The target was a CID domain-containing protein: MEAVKAFNNELYSLNEYKPPISKAKMTQITKSGIKAIKFYKHVVQSVEKFIQKCKPEYKVPGLYVIDSIVRQSRHQFGTEKDVFAPRFSKNIIPTFQHLYRCPSDDKSKIVRVLNLWQKNAVFKSDIIQPLLDMAAGIPPPSVTPVMSSSAAPVNNTTPGQSENTSLL

The starting antibody Fv, numbered sequentially along each chain, was: VH: QVELVQSGAEVKKPGESLKISCKGSGYDFTYQHIGWVRQAPGKGLEWMGIIAPRRSRSRYSPSFQGQVTISADKSISTAYLQWSSLKASDTAMYYCATDSSGLMIFKYWGQGTLVTVSS VL: DIALTQPASVSGSPGQSITISCTGTSSDVGSLNLVSWYQQHPGKAPKLMIEDVSSRPSGVSNRFSGSKSGNTASLTISGLQAEDEADYYCSSANLLTANAVFGGGTKLTVL

Co-folded model of the target and the binder:
């Protein structure tokens, strides 16, 4: 838990720097995330929450944190023992919905990372392609929430009144 | 080498249906979007819409929504542009082009299909 | 969606530099962004010359350069050659809708 607190402090310190974020700062955040590998679910959740709530200019820096952690984990532990890419993939659609709320000039940077991930098989093409579709304005597949809302009310439920949880 | 080969020129009458094709080769067809671009005689380029062939999902320019159908058959690496009832104003050159980025940047273009609609 | 305004024509002599402008005229979401430039010779398909404001695809001469300032993008052709005589289109995409739009085109004449 101390390692998670240290990671969160490093992650949120991004707000103190004007993008582009230095390689040294990204390396420092990445090392802190890897040190917290026993709590990788908390590390991933912190990054997802940062991306959700950060200002538009920090969307790409948040994406670079994902990329840096996953690449370092694959390098240090091998692709089969990397826990971060599989964990990030669980909420990757909503994460990219937030990432695309970046400044218009940054949209191409997001796509470049996706193309690199596809080329290097960091994520399966089935995971990457919907994210590229989103850049083209094509709605992603339906996102099935895995959430504590299993207690959602069922009485008098009328279809079609809520927002769709996903597209498709 | 990426290549887009379009079907041949068409001469049609108003009210007829038409389906023109764009066959891709030299790349994985399912991982690139195909856009359709219209050019009326002596006029500029107009974006009509785009398709993600892997999921058979199309999106249209507001000007062309409901006017045409964009589709694909990934088993033969082919995209289609289709009219149910042609109008004289549909006379134009039609291009297909690839967008590998999702950013509407069209790197590779077909040779074009001239569609002439006249009575 | 954004509307893109280009001059109808420009001209230059061999060896000169010319600039073709592309100005966004709408107050849509997102200013002029992700600008690309296409060259079209008569009877031919368009060819991508500049992507993402200033990047040249492989195989495009370094005589072609792109830039942007505010809502105006520019294509500059240095060392003008007869083969550069063509129509030139800018294109951009709306950030929210991802709808593409082309400018009206500019006919370049090489005198």
């Amino acid at each position: 838990m101390e390692a998670v607190k240290a990671f969160n402090n490093e992650l949120y310190s991004l707000n103190e720097y004007k993008p582009p974020i230095s390689k040294a700062k990204m390396t420092q955040i990445t090392k802190s995330g890897i040190k917290a590998i026993k709590f990788y679910k908390h590390v991933v959740q912190s990054v997802e929450k940062f991306i959700q709530k950060c200002k538009p200019e920090y969307k790409v820096p948040g994406l670079y944190v994902i990329d840096s952690i996953v690449r370092q984990s694959r390098h240090q532990f091998g692709t089969e023992k990397d826990v971060f890419a599989p964990r990030f993939s669980k909420n990757i659609i909503p994460t990219f919905q937030h990432l695309y709320r970046c400044p218009s000039d940054d949209k191409s940077k997001i796509v470049r990372v996706l193309n690199l991930w596809q080329k290097n098989a960091v994520f399966k093409s089935d995971i990457i392609q919907p994210l590229l579709d989103m850049a083209a304005g094509i709605p992603p597949p339906s996102v099935t929430p895995v959430m504590s809302s299993s207690a959602a009310p069922v009485n008098n439920t009328t279809p079609g009144q809520s927002e769709n949880t996903s597209l498709l | 080498q990426v290549e887009l080969v379009q079907s041949g020129a068409e001469v049609k009458k108003p009210g007829e249906s038409l389906k023109i094709s764009c066959k891709g080769s030299g790349y994985d067809f399912t991982y690139q979007h195909i856009g359709w671009v219209r050019q009326a005689p002596g006029k500029g380029l107009e974006w009509m819409g785009i398709i993600a062939p892997r999921r058979s999902r199309s999106r249209y320019s507001p000007s062309f929504q409901g006017q045409v159908t964009i589709s694909a058959d990934k088993s033969i690496s082919t995209a289609y542009l289709q009219w149910s009832s042609l109008k004289a104003s549909d006379t134009a050159m039609y291009y297909c082009a690839t967008d590998s980025s999702g950013l509407m940047i069209f790197k590779y273009w077909g040779q074009g299909t001239l569609v002439t609609v006249s009575s | 969606d954004i509307a893109l305004t280009q001059p109808a024509s420009v001209s230059g002599s061999p060896g000169q530099s010319i600039t073709i402008s592309c100005t966004g005229t709408s107050s849509d979401v997102g200013s002029l962004n992700l600008v690309s430039w296409y060259q079209q010779h008569p009877g031919k398909a368009p060819k991508l010359m500049i992507e993402d404001v200033s990047s040249r695809p492989s195989g495009v001469s370094n005589r072609f350069s792109g830039s942007k300032s505010g809502n105006t993008a520019s294509l500059t052709i240095s060392g003008l050659q007869a083969e550069d005589e063509a129509d030139y289109y800018c294109s951009s995409a709306n950030l929210l809708t991802a709808n593409a739009v082309f400018g009206g085109g500019t006919k370049l004449t090489v005198l």

All structures and changes in binding described here were predicted by computation, and none was measured.

Step 1 introduced H:A52V/H:R57W into CDR-H2 (H: and L: mark the binder's heavy and light chains; target residues have no prefix). The starting design, which served as the baseline, could not be placed reliably on the target, so neither residue had assignable contacts. With these substitutions, the binder was predicted to bind worse. Its placement remained uncertain, and the effects of the two bulkier side chains could not be separated.

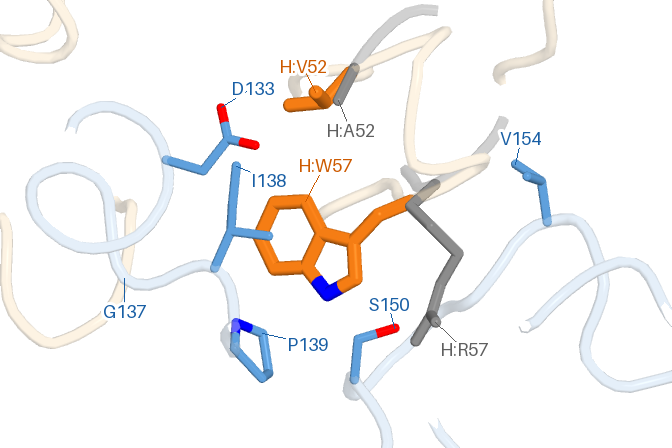
H:A52V/H:R57W with target D133, G137, I138 and P139, showing old side chains in gray, new ones in orange and target residues in blue. Dashes in these pictures mark polar contacts in a single prediction; only those that persist from model to model count as bonds in the text.

Step 2, H:L103Q, replaced a CDR-H3 leucine whose partners were likewise unknown. Owing to this substitution, the modelled complex weakened. No dependable pose emerged, so a need for a nonpolar side chain here was only a tentative inference.

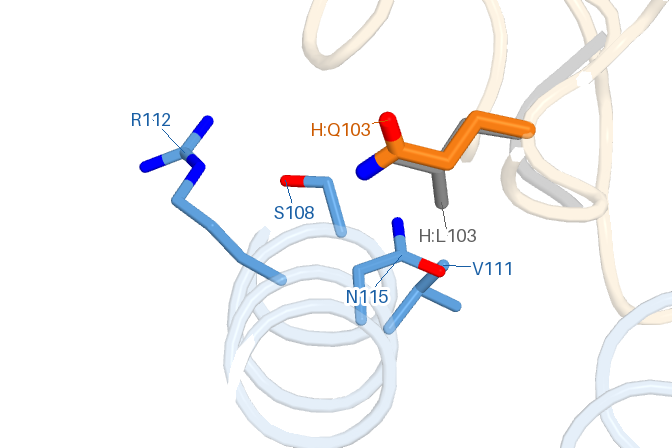
H:L103Q with target S108, V111, R112 and N115.

Step 3, L:D52S/L:T97R, removed a negative charge from CDR-L2 and added a positive one to CDR-L3, at positions with no established contacts. Predicted binding after the pair was weaker. The binding geometry stayed unresolved, and neither substitution could be blamed individually.

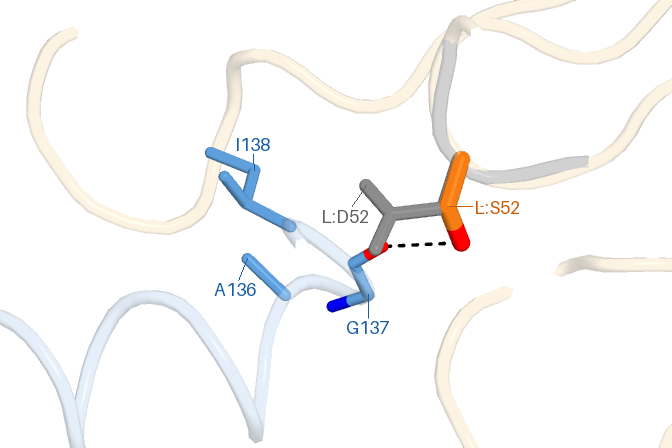
L:D52S with target A136, G137 and I138.

Step 4 altered the binder by H:I50M, exchanging a branched CDR-H2 side chain of undetermined contacts for a more flexible one. Its computed grip on the target was thereby loosened. No trustworthy structure explained the loss, and the starting design remained the baseline.

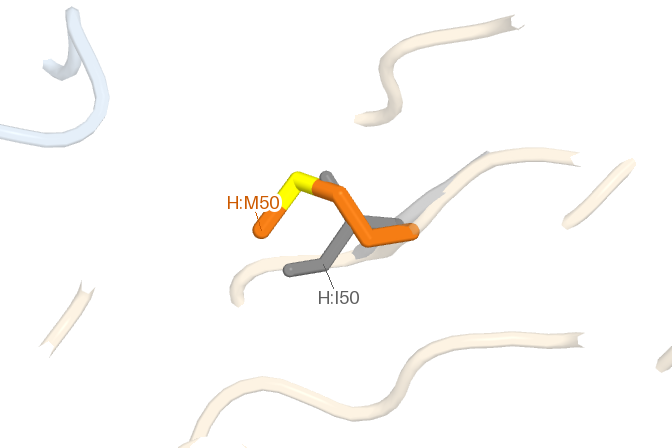
H:I50M, with no target residue near enough to be drawn.

Step 5 combined H:Y31K in CDR-H1 with H:R55L in CDR-H2, again at positions without known partners. The predicted effect on binding was a large improvement, and the variant became the baseline. It adopted a well-defined pose in which H:K31 hydrogen-bonded to target S125 and H:L55 lightly touched D133, I138, P139 and P141. The lysine may have supplied a polar anchor, and leucine may have suited the proline-rich loop better than arginine, but neither was tested alone.

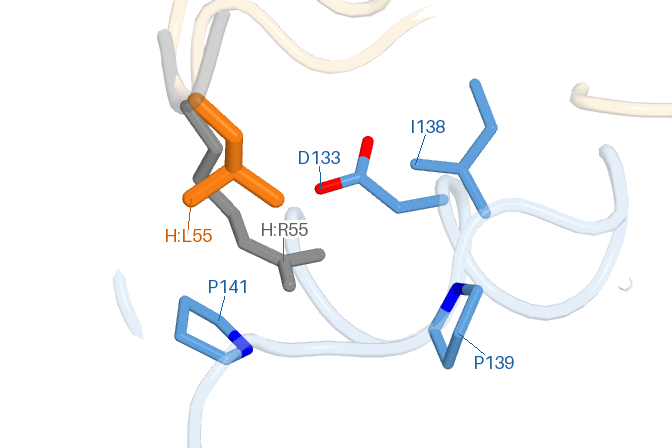
H:R55L with target D133, I138, P139 and P141.

Step 6 was H:H33K/H:G102W. In the baseline, H:H33 of CDR-H1 hydrogen-bonded to target D133, and H:G102 of CDR-H3 shared a backbone-to-backbone hydrogen bond with A136. With both replaced, the binder was expected to bind far worse. It no longer had a reliable pose. Tryptophan may have prevented the close backbone approach that glycine allowed, or lysine may have missed the histidine's bonding geometry despite its complementary charge.

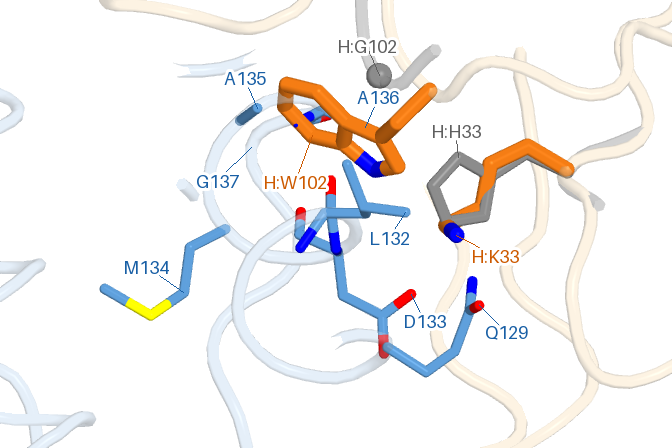
H:H33K/H:G102W with target L132, D133, A135 and A136.

Step 7, H:S58L, changed a CDR-H2 serine that only grazed target E163. As a result, the predicted complex weakened greatly, and the binder's position became uncertain. So marginal a contact did not explain the loss, although a larger, nonpolar residue might have disturbed the conformation of CDR-H2.

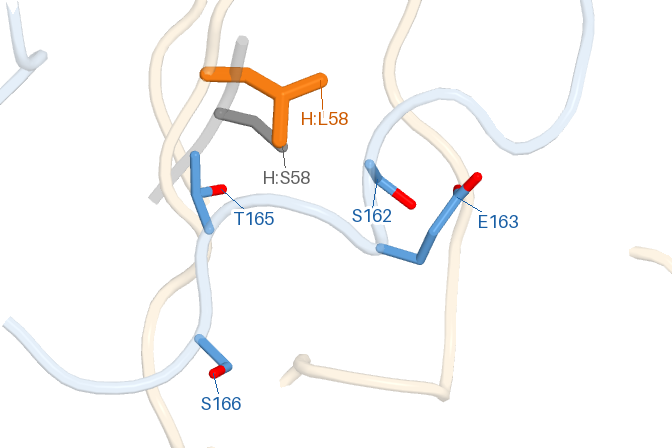
H:S58L with target S162, E163, T165 and S166.

Step 8, H:R54Y, replaced a CDR-H2 arginine that formed a salt bridge with target D133 and lay against Q129 and P130. Computed binding after the substitution was far weaker. The variant could not be positioned with confidence. Tyrosine offered bulk but no positive charge, which suggested that pairing with D133 was an important part of the arginine's contribution.

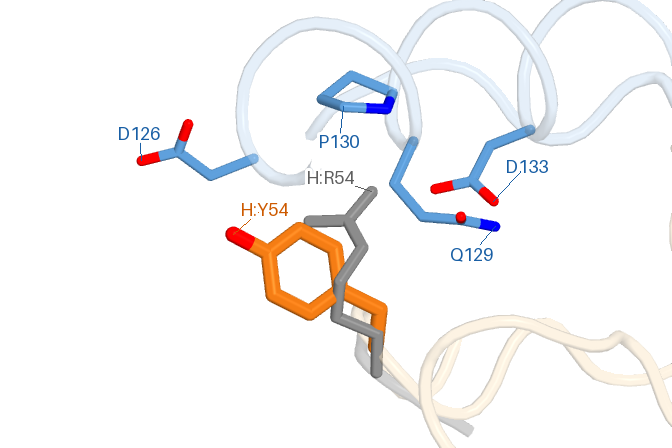
H:R54Y with target D126, Q129, P130 and D133.

Step 9 modified CDR-H2 by H:R59N, where the arginine hydrogen-bonded to the backbone of target A136 and rested against G137. The binder's predicted grip was thereby tightened, and the substitution joined the baseline. Asparagine kept both contacts while the pose shifted. H:H33 gained packing against L132, H:S101 gained a backbone hydrogen bond to N115, and L:L96 replaced L:L95 against S104. The shorter, neutral side chain plausibly satisfied the same backbone site while letting other loops settle against the target's helices.

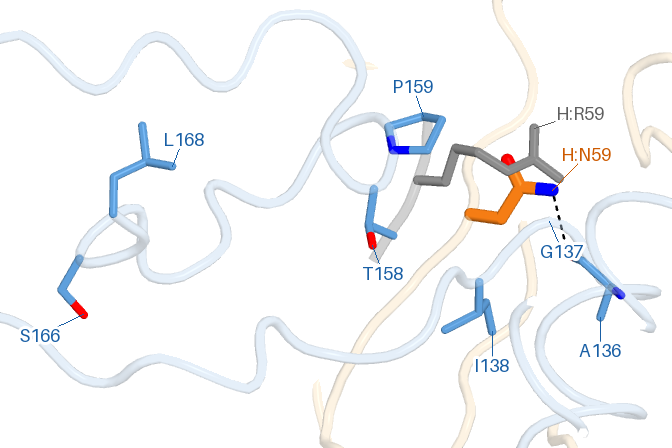
H:R59N with target A136, G137 and I138.

Step 10, H:I51R, changed a CDR-H2 isoleucine in glancing contact with target I138. The prediction was an impairment of binding. Arginine touched I138 just as lightly, but the pose shifted and H:R54 lost its packing against P130. A long, charged side chain may have been a poorer support for the loop than isoleucine.

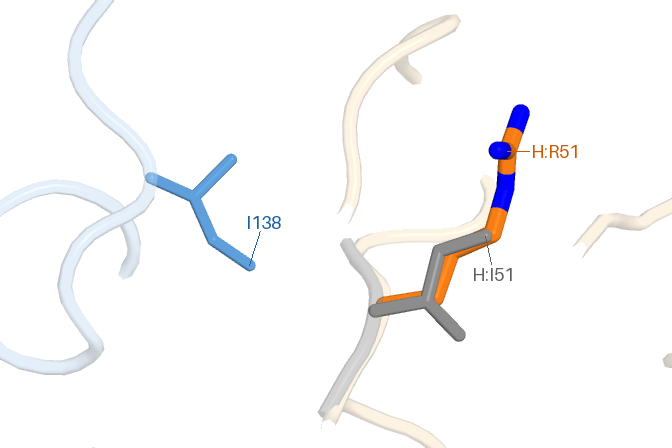
H:I51R with target I138.

Step 11, L:S31D, replaced a CDR-L1 serine that brushed target S104 and D105. With aspartate there, the binder was predicted to bind worse. The new side chain pressed against D105, bringing two negative charges together, and in the shifted pose L:A98 lost its packing against A136. Electrostatic repulsion was the likely cause.

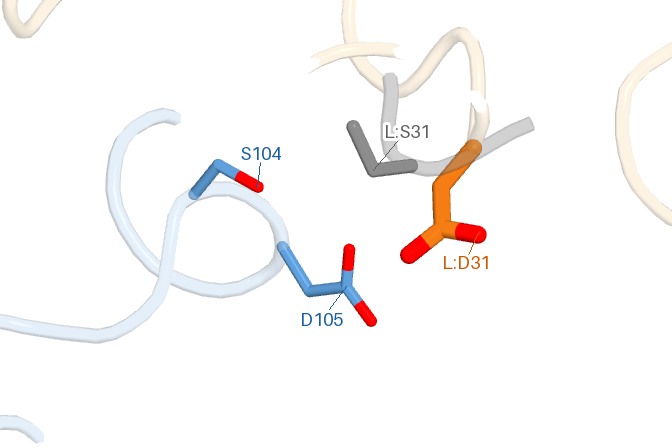
L:S31D with target S104 and D105.

Step 12, H:A52Y, enlarged a CDR-H2 alanine that sat against target I138. Owing to the substitution, the modelled complex weakened sharply. No credible pose remained, probably because the space beside I138 could not hold an aromatic ring. The result with valine in step 1 was compatible with a preference for small size, although that variant carried a second substitution.

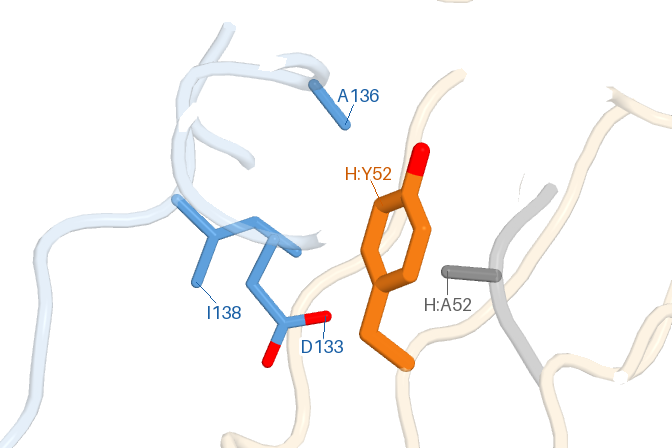
H:A52Y with target D133, A136 and I138.

Step 13 placed two tyrosines in CDR-H2 through H:I50Y/H:L55Y. H:I50 had made faint contact with target A136 and I138, and H:L55 had packed against P141. Predicted binding afterwards was far weaker. The binder took a different pose, with H:Y50 just reaching S142 and H:Y55 hydrogen-bonding to D133 and lying against P140 and P141. The added bulk may have been incompatible with the earlier arrangement, though the share of each tyrosine was unknown. New local contacts thus did not guarantee a better interface.

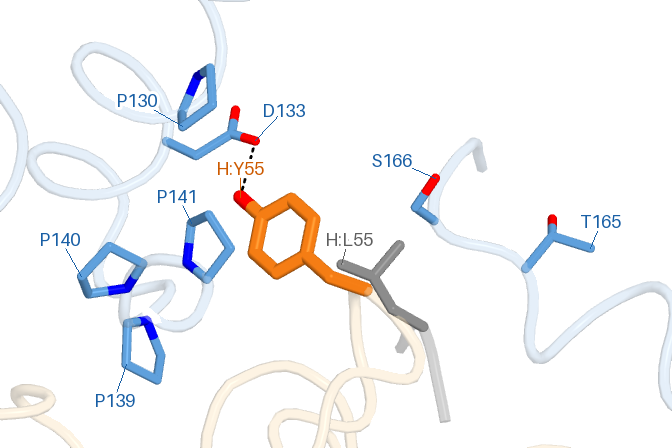
H:L55Y with target P130, D133, P140 and P141.

Step 14 altered CDR-L1 by L:N33W, at an asparagine that hydrogen-bonded to the backbone of target D105. The binder's computed hold was thereby greatly loosened. Tryptophan only skimmed D105 and S108, and packing was lost between L:L96 and S104 and between L:A98 and A136. The large ring apparently gave up a specific polar contact without finding a surface to fit against.

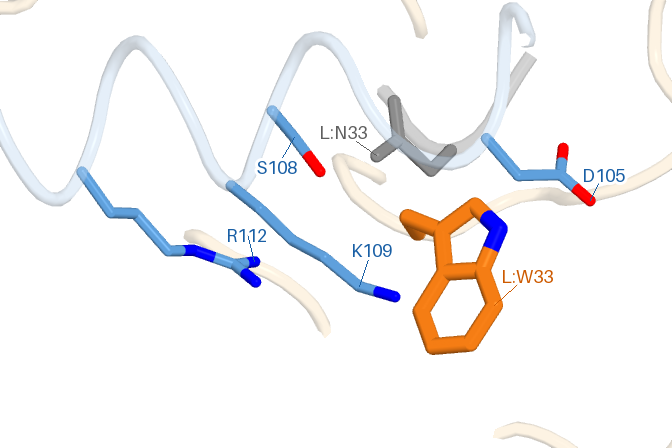
L:N33W with target D105, S108, K109 and R112.

Step 15, L:L96S, replaced the CDR-L3 leucine that lay against target S104. The predicted effect on binding was an improvement, and the substitution was retained. Serine made only light contact with S104 and K107, so the contacts did not account for the gain. A small hydroxyl side chain may simply have suited this polar surface better than leucine.

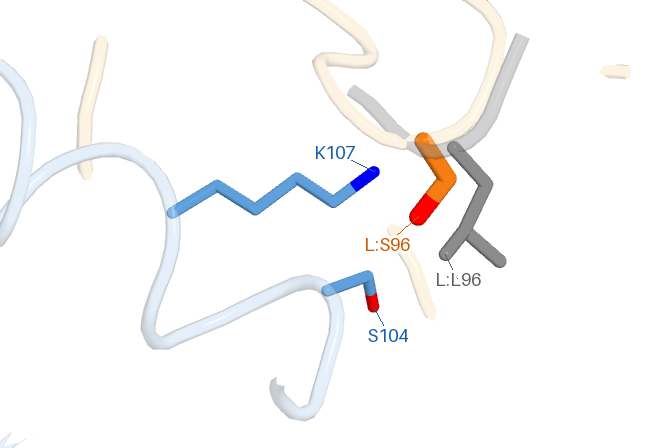
L:L96S with target S104 and K107.

The highest-ranked variant carried H:Y31K/H:R55L/H:R59N/L:L96S, had a confidently modelled interface and was predicted to bind far better than the start. Its sequence was: VH: QVELVQSGAEVKKPGESLKISCKGSGYDFTKQHIGWVRQAPGKGLEWMGIIAPRLSRSNYSPSFQGQVTISADKSISTAYLQWSSLKASDTAMYYCATDSSGLMIFKYWGQGTLVTVSS VL: DIALTQPASVSGSPGQSITISCTGTSSDVGSLNLVSWYQQHPGKAPKLMIEDVSSRPSGVSNRFSGSKSGNTASLTISGLQAEDEADYYCSSANLSTANAVFGGGTKLTVL

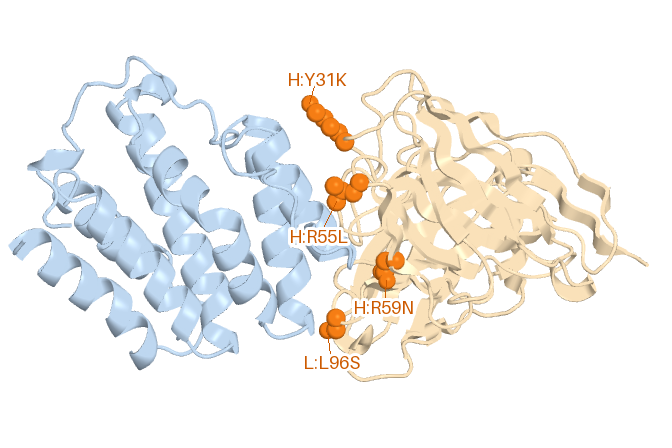
The whole final complex, with the target in pale blue, the binder in pale orange and side chains that differ from the start as orange spheres.

Overall, the predictions favored a heavy chain that met target D133 with a positive charge at H:R54 and a hydrogen-bonding partner at H:H33. Along the adjoining stretch from A136 to P141, they favored a small H:A52 against I138 and a short, neutral H:N59 bonded to the target backbone. H:K31 by S125 and nonpolar H:L55 on P141 were supported only as a pair. On the target's K107 to N115 face, the best model placed nonpolar H:L103 against S108 and V111, L:L95 against K107 and S108, and acidic L:D52 in a salt bridge with R112, although the last two were not varied in isolation. Near S104 and D105, compact, uncharged polar residues were preferred at L:S31, L:N33 and L:S96.

The predictions disfavored a negative charge beside D105, glutamine in place of H:L103, and aromatic replacements for H:A52, H:R54 or L:N33. They also disfavored arginine for H:I51 and leucine for H:S58, indicating that a residue with little target contact was not necessarily free to change.